# Substitutions in a minibinder against globin CTT-IX

The target is globin CTT-IX from Chironomus thummi thummi.

Target sequence: DPVSSDQANAIRASWAGVKHNEVDILAAVFSDHPDIQARFPQFAGKDLASIKDTGAFATHAGRIVGFISEIVALVGNESNAPAMATLINELSTSHHNRGITKGQFNEFRSSLVSYLSSHASWNDATADAWTHGLDNIFGMIFAHL

Starting binder sequence: MTKEERRKALKKAIKKAEREVEAEEEASIKAGGNPGIMSMEELFAFFGLLGLYMKLMRNEQEN

Modelled complex:
């Protein structure tokens, strides 16, 4: 079921307050969830302070924040859904059909929501909006993988 | 910047990002990874590419 207009507004409002802190977002995720950091071969076992200023860390932080920012820009507009689904399918097919596991999705979602709950304007309605929006997007990704 | 110039620049960025995703994938396989399972690095590289494509779709709609 689609994200409602009120849910889309809550997502955009909460994201606007944190989206410019790309490196800090990833650093907070690693700090709160060291098991997530351990799944990055480049960062596993390293002191977070020593990697936070590296180009590799900034690159990964920019990838996750950029992806989320585009999701946030598009939520609540059903006219984008068919084009997005087609694009996701084409991209997945052309890049070796590598599966994104539900376990990886759940770890990513848990880490992101934990960060947002600590650093954004946050209440139960905003939490529900993010959960719903992320479920919709990742549902489209999984359906085409 | 014209619409055509913007579209061309975004296509170049997407091709570059596709090479970066392939490089992350190749490095994971050489490090002993399973080709059918993504690491977190590969997942984030893939999300970066998806973000660029979604940005291109959004910019096309604004025209």
């Amino acid at each position: 079921d689609p994200v409602s207009s009120d849910q889309a507004n809550a997502i955009r409002a909460s994201w606007a307050g944190v989206k410019h802190n790309e490196v800090d977002i990833l650093a907070a995720v690693f700090s709160d969830h060291p098991d997530i950091q351990a799944r990055f071969p480049q960062f596993a076992g390293k002191d977070l302070a020593s990697i936070k200023d590296t180009g590799a860390f900034a690159t990964h932080a920019g990838r996750i924040v950029g992806f989320i920012s585009e999701i946030v820009a598009l939520v609540g507009n059903e006219s984008n859904a068919p084009a997005m689904a087609t694009l996701i399918n084409e991209l997945s097919t052309s890049h070796h059909n590598r599966g994104i596991t539900k376990g990886q999705f759940n770890e990513f979602r848990s880490s992101l929501v934990s960060y947002l709950s600590s650093h954004a304007s946050w209440n139960d309605a905003t939490a529900d909006a993010w959960t719903h929006g992320l479920d919709n997007i990742f549902g489209m990704i999984f359906a085409h993988l | 910047m014209t619409k055509e110039e913007r579209r061309k620049a975004l296509k170049k960025a997407i091709k570059k990002a596709e090479r970066e995703v392939e490089a992350e994938e190749e490095a994971s396989i050489k490090a002993g990874g399973n080709p059918g399972i993504m690491s977190m690095e590969e997942l984030f590289a893939f999300f970066g590419l998806l973000g660029l494509y979604m940005k291109l779709m959004r910019n096309e709609q604004e025209n």

Every structure and binding outcome here is a computed prediction, and none has been tested by experiment.

1. Problem: The starting design is our first reference, the design to beat. In the binder's second helix, F46 rests against target L91 and I100. Would you tag the F46R variant better, worse or a tie? Solution: Predicted to be far worse. The model finds no convincing placement for the binder, so there are no new contacts to examine. The likely trouble is a charge pushed between nonpolar side chains, where it loses contact with water. The reference keeps F46.

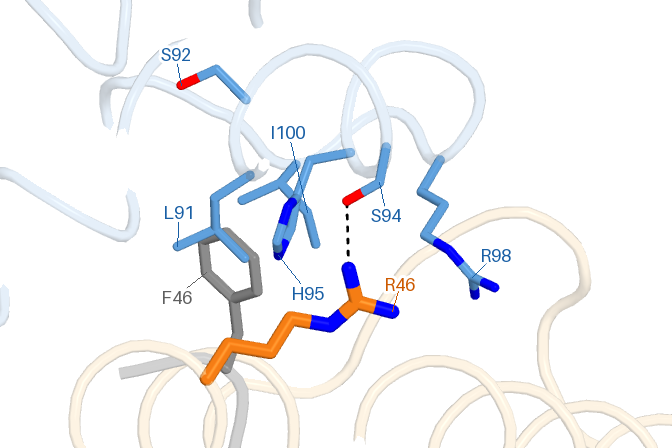
Binder substitution F46R, with the old side chain in gray, the new one in orange, and target residues including L91, H95, R98 and I100 in blue. Here and below, any dashes link polar atoms that lie close in one sampled model; the description keeps to bonds found in a majority of the models.

2. Problem: R58, late in the binder's second helix, forms a salt bridge with target E70 and touches target A73. Is the R58K variant going to bind worse? Solution: Yes, far worse in the prediction, which yields no reliable complex. Both residues are positive, so charge alone is not enough. Arginine's longer reach and its flat group of hydrogen-bond donors may be what this site needs. R58 stays.

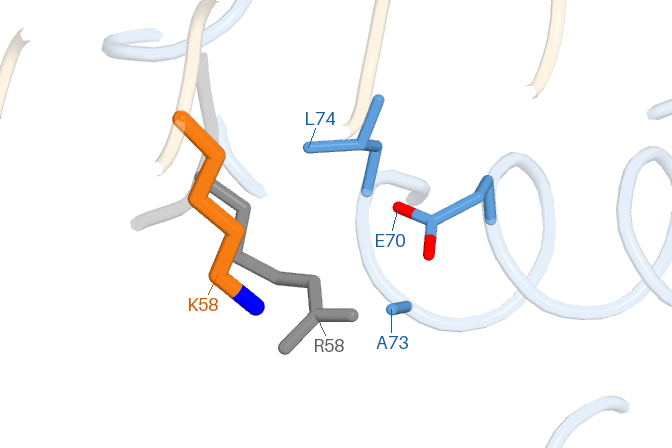
Binder substitution R58K beside target E70, A73 and L74.

3. Problem: Y53, in the binder's second helix, lies against target L87 and L91. Is this binder improved by Y53K? Solution: It appears so in the model. K53 reaches both leucines, plausibly using its hydrocarbon stem while its charge stays in water. Binder F46, F47 and L50 gain contacts with target L145, F105 and L87, respectively, although F46 leaves target I100 and hydrogen bonds to target Q42 and Q104 disappear. Removing the bulky ring may let the helix settle more snugly. This variant becomes the reference.

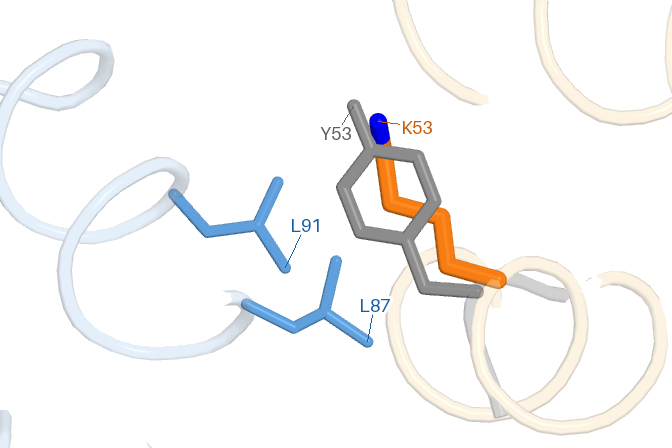
Binder substitution Y53K beside target L87 and L91.

4. Problem: Binder K53 now touches target L87 and L91. Is K53R better, worse or a tie? Solution: A predicted tie. Arginine keeps the contact with target L87, gives up L91 and forms a salt bridge with target E90. The new charge pair may simply offset the lost packing, so an added salt bridge need not mean a better design. The reference retains K53.

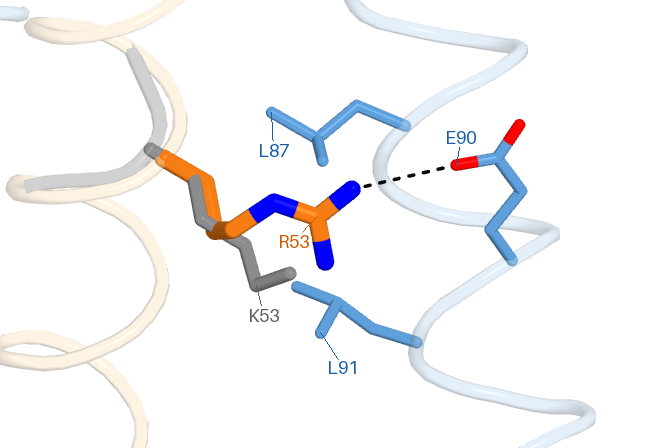
Binder substitution K53R with target L87, E90 and L91.

5. Problem: E20, in the binder's first helix, makes a salt bridge with target R63. Is the E20Y variant going to bind worse? Solution: Yes, predicted binding is worse. Tyrosine leans on target R63 and hydrogen-bonds to target H60. Contacts appear at target R98, T101 and Q104, but binder F44 loses target H60 and binder F47 loses target F105. The gains apparently do not repay the missing charge pair and disturbed aromatic packing. E20 stays.

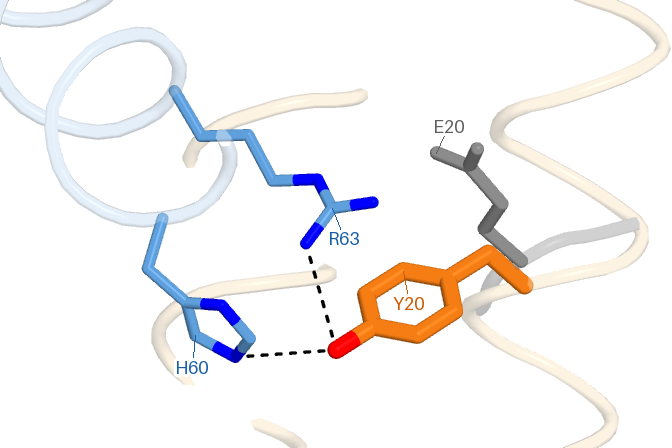
Binder substitution E20Y near target H60 and R63.

6. Problem: M54, in the binder's second helix, sits among target F67, E70, I71 and M84. Is this binder improved by M54R? Solution: It appears not; predicted binding worsens sharply, and the model cannot settle on a bound arrangement. Target E70 might look like a partner for arginine, but the other neighbours are nonpolar, and burying a charge among them is probably too costly. The reference is unchanged.

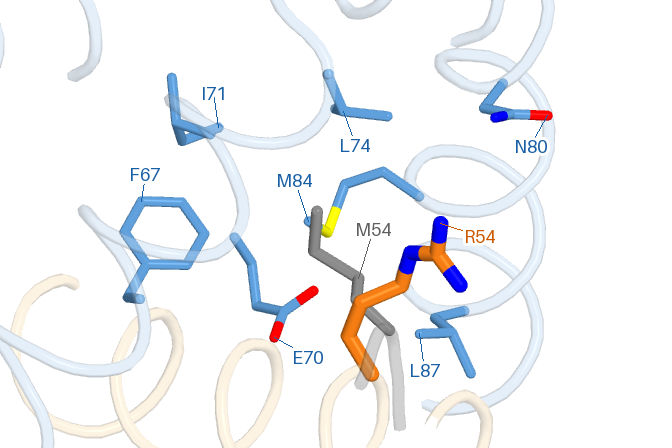
Binder substitution M54R among target residues including F67, E70, I71 and M84.

7. Problem: Take binder M54 again, with its contacts to target F67, E70, I71 and M84. Which tag fits M54F: better, worse or tie? Solution: Better, by prediction. The ring keeps target I71 and M84 and trades F67 and E70 for L74, L87 and I88. Binder M57 also reaches target L74 and N80, and binder A45 meets target R63, while binder L50 loses target L87. A large, rigid, nonpolar side chain seems to fill this greasy patch more fully. M54F joins Y53K in the reference.

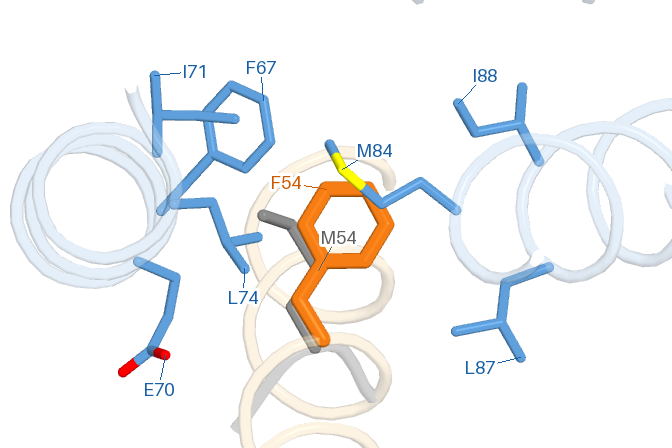
Binder substitution M54F among target residues including I71, L74, M84, L87 and I88.

8. Problem: Binder E20 still pairs with target R63. Will the E20D variant bind worse? Solution: No, it is predicted to bind about equally. Aspartate is one carbon shorter, yet it preserves the salt bridge. Together with the tyrosine variant, this suggests that negative charge matters more here than exact length. The reference keeps E20.

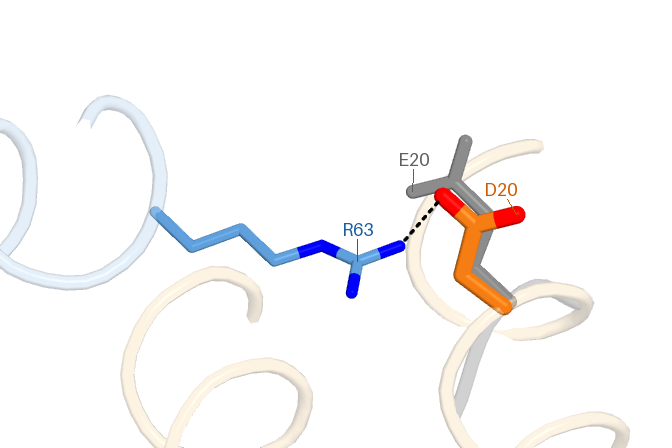
Binder substitution E20D next to target R63.

9. Problem: A27, in the binder's first helix, has no lasting contact with the target. Is this binder improved by A27L? Solution: It appears not; predicted binding hardly changes. Leucine also fails to engage the target consistently, and extra nonpolar surface presumably earns nothing without a surface to meet. The substitution is not adopted from this variant.

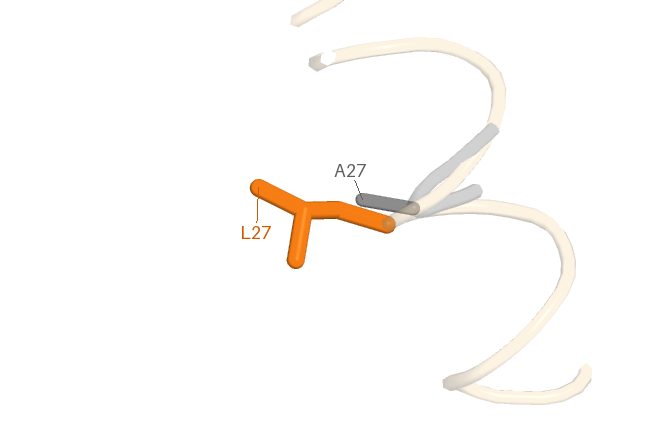
Binder substitution A27L, with no target residue close enough to be drawn.

10. Problem: I37, in the loop between the binder's helices, has a backbone hydrogen bond with target R98. Is I37L better, worse or a tie? Solution: A tie in the model. Leucine retains the same bond. Since that interaction runs through the backbone, exchanging two similar side chains probably has little to alter. I37 remains in the reference.

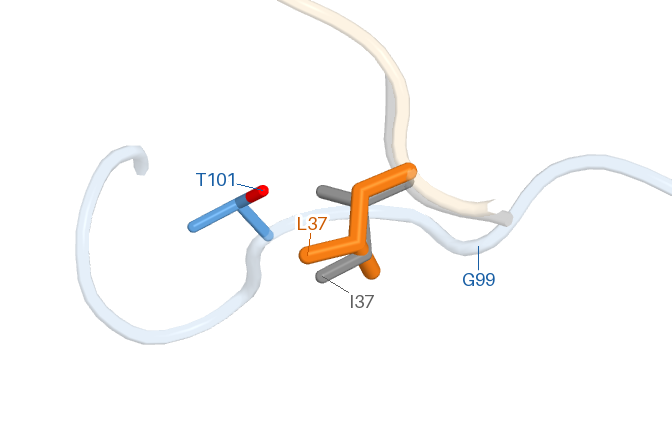
Binder substitution I37L near target G99 and T101.

11. Problem: F44, in the binder's second helix, nestles among target L26, F40, H60, I64 and F108. Is the F44L variant going to bind worse? Solution: Yes, its computed binding is worse. Leucine holds on to target F40, H60 and I64 but misses L26 and F108. Elsewhere, binder F54 loses target I71 and binder L43 gains target Q104. Leucine is suitably nonpolar but seems too short to fill the pocket. F44 is kept.

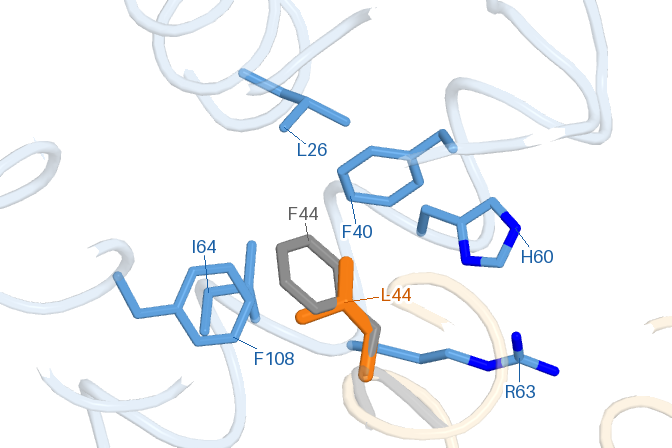
Binder substitution F44L with target L26, F40, H60, R63, I64 and F108.

12. Problem: In the binder's loop, N34 only brushes target R98, and P35 has a backbone hydrogen bond to it. In the second helix, binder F47 contacts target I64, F67 and F105. Is this binder improved by N34S, P35Q and F47V together? Solution: It appears not; modelled binding worsens. S34 takes up a backbone bond to target R98, Q35 merely grazes target N97 and R98, and V47 keeps target F67 and F105 but loses I64. Binder E24 and A45 also let go of target R63, and binder F44 of target F108. The smaller side chain at 47 is a plausible cause, but the three effects cannot be separated. None is carried forward.

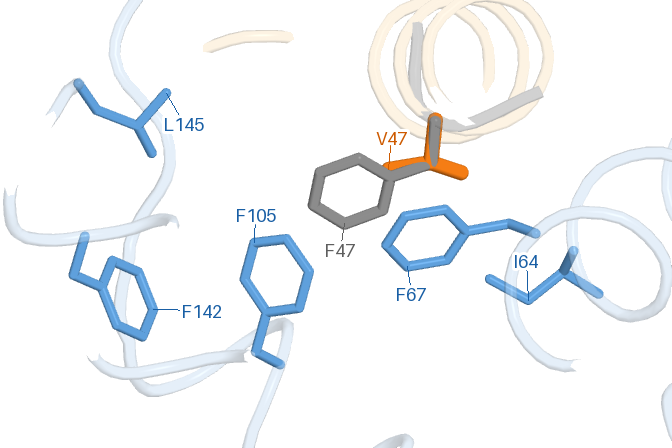
Binder substitution F47V with target I64, F67, F105, F142 and L145.

13. Problem: L49, midway along the binder's second helix, touches target L91. Would you tag L49G better, worse or a tie? Solution: Far worse, according to the prediction. Glycine makes no persistent contact. Binder F47 shifts from target F105 to F138, and binder L50 picks up target I141. Two penalties probably combine: glycine removes a nonpolar contact, and its flexibility tends to destabilize a helix. L49 stays.

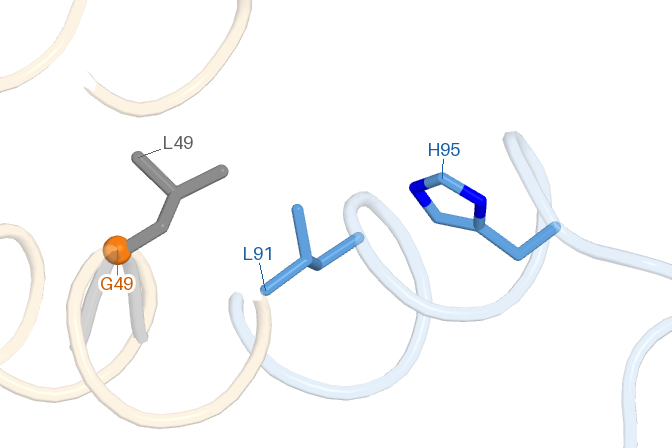
Binder substitution L49G beside target L91 and H95.

14. Problem: Binder A27 in the first helix and G33 in the loop have no regular target partners. Binder E41, early in the second helix, touches target F40, P41, Q42 and H60 and hydrogen-bonds to the Q42 backbone. Will a variant with A27L, G33Y and E41A bind worse? Solution: No, it is predicted to bind better. L27 now meets target P41 and Q42. Y33 lies against target R39 and P41 and hydrogen-bonds to the backbone of target A38. A41 touches target F40, and both it and binder M40 form backbone-to-backbone hydrogen bonds with target R39. Binder A31 and M40 also gain target P41 and I36, respectively. A27L alone was a tie, so perhaps the smaller residue at 41 lets this target loop approach L27 and Y33, though no single substitution can take the credit. All three enter the reference.

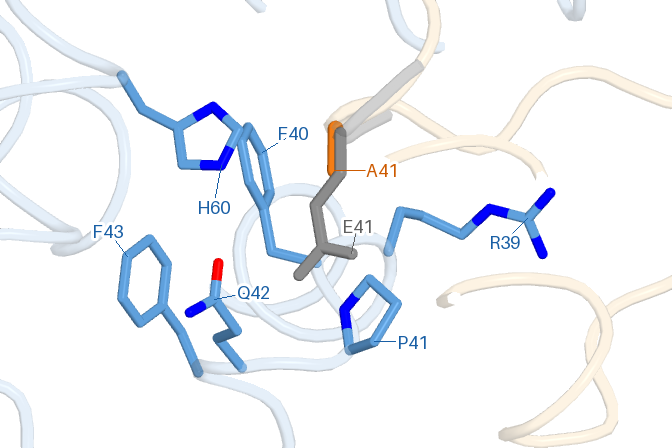
Binder substitution E41A with target R39, F40, P41, Q42, F43 and H60.

15. Problem: Binder I37 now skims target R39, R98, G99 and T101. Binder A41 bonds to the backbone of target R39 and touches F40, while binder K53 lies on target L87 and L91. Is this binder improved by I37N, A41Y and K53V? Solution: It appears not; predicted binding is much worse, with no trustworthy complex to inspect. Tyrosine may crowd the close backbone approach at 41, and valine is a poor helix former, but any of the three substitutions could contribute. The reference stands.

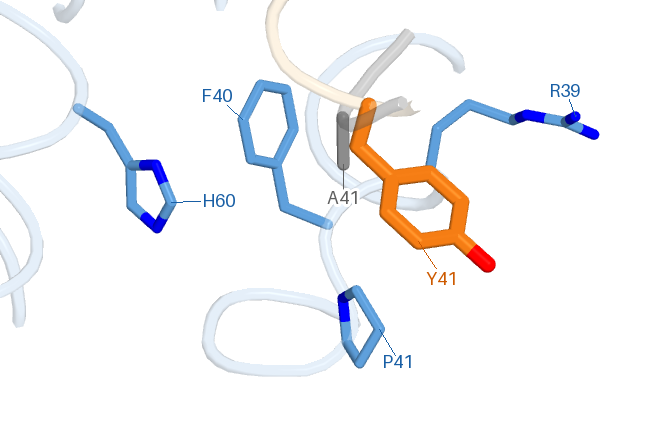
Binder substitution A41Y near target R39, F40, P41 and H60.

16. Problem: Consider binder A41 alone, with its backbone bond to target R39 and its contact with target F40. Is A41S better, worse or a tie? Solution: The model gives a tie. Serine still touches target F40 but loses the bond to R39, while binder M38 gains a backbone hydrogen bond to target Q104. Serine is probably small enough to fit much the same space. A41 is retained.

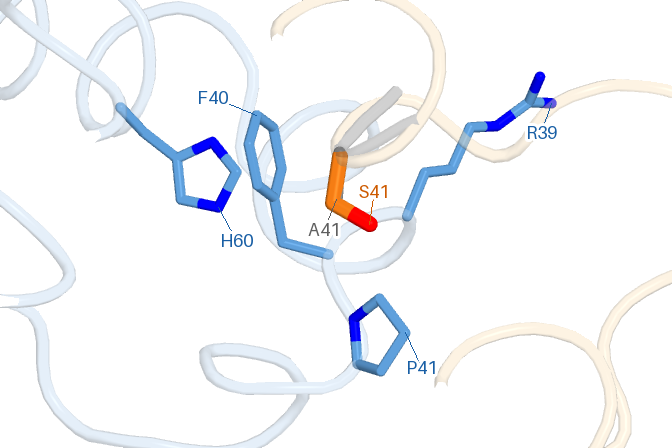
Binder substitution A41S near target R39, F40, P41 and H60.

17. Problem: E25, in the binder's first helix, rests against target R98. Is the E25R variant going to bind worse? Solution: No, it is expected to bind about equally. R25 still contacts target R98, although this brings two positive charges together. The glutamate makes no salt bridge in the current reference, so there may be little to lose, and water may screen the repulsion. E25 stays.

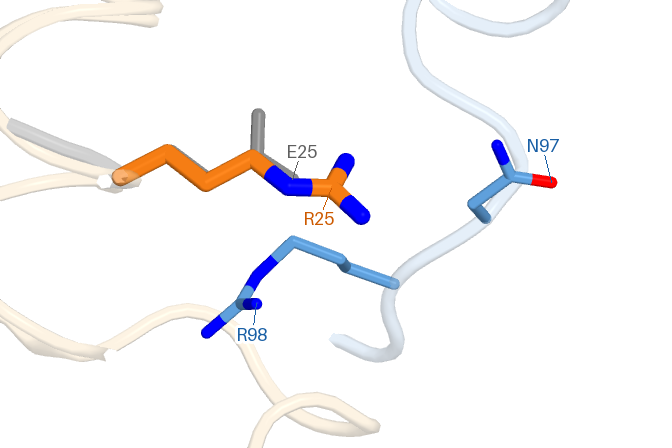
Binder substitution E25R beside target N97 and R98.

18. Problem: Return to binder F44, surrounded by target L26, F40, H60, I64 and F108. Is this binder improved by F44T? Solution: It appears not; computed binding worsens greatly. Threonine touches target F40, R63 and I64 and hydrogen-bonds to target H60, but reaches neither L26 nor F108. Binder F47 also loses target I64, while contacts appear at target R98 and Q104. The decline from phenylalanine to leucine to threonine suggests that a hydrogen bond cannot replace nonpolar bulk here. The reference keeps F44.

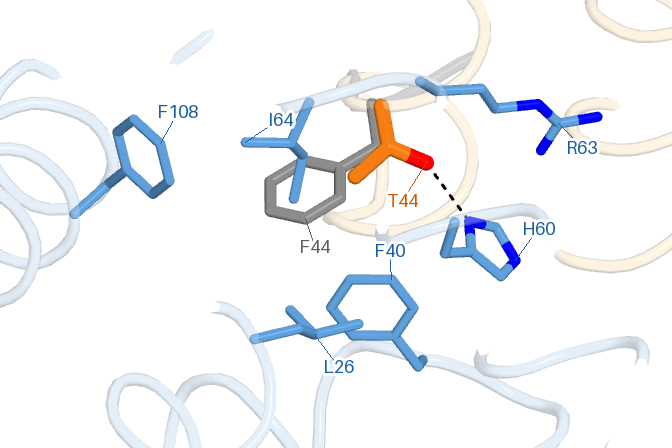
Binder substitution F44T with target L26, F40, H60, R63, I64 and F108.

The best design overall is variant 14, which carries A27L, G33Y, E41A, Y53K and M54F. Its interface is modelled with confidence, and its predicted binding is far better than that of the start.

Final binder sequence: MTKEERRKALKKAIKKAEREVEAEEELSIKAGYNPGIMSMAELFAFFGLLGLKFKLMRNEQEN

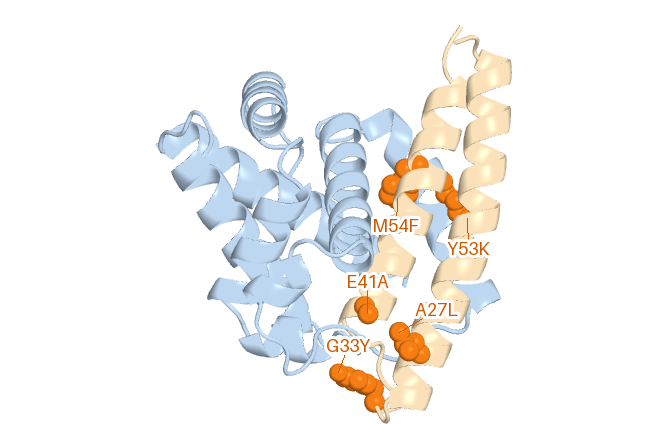
The whole final complex, with the target in pale blue, the binder in pale orange and the side chains that differ from the start as orange spheres.

What does this target want from a binder? The predictions favor a second helix with large nonpolar side chains. Binder F44 reaches target L26 and F108, F46 and L49 cover target L91, and F54 fits among target I71, L74, M84, L87 and I88. Binder F47 and L50 sit between them against target F67, though neither is varied alone. At binder position 53, lysine or arginine is preferred to tyrosine.

Around that core, the predictions favor arginine at binder position 58, facing target E70, and either acidic residue at binder position 20, facing target R63. Along target A38 to Q42, they favor a small residue at binder position 41 in combination with binder L27 and Y33. Binder positions 25 and 37 tolerate the single substitutions tried.

The changes to avoid, on these predictions, are arginine at binder position 46 or 54, a smaller side chain at 44, glycine at 49, tyrosine in place of the acid at 20, and even the seemingly mild exchange of arginine for lysine at 58.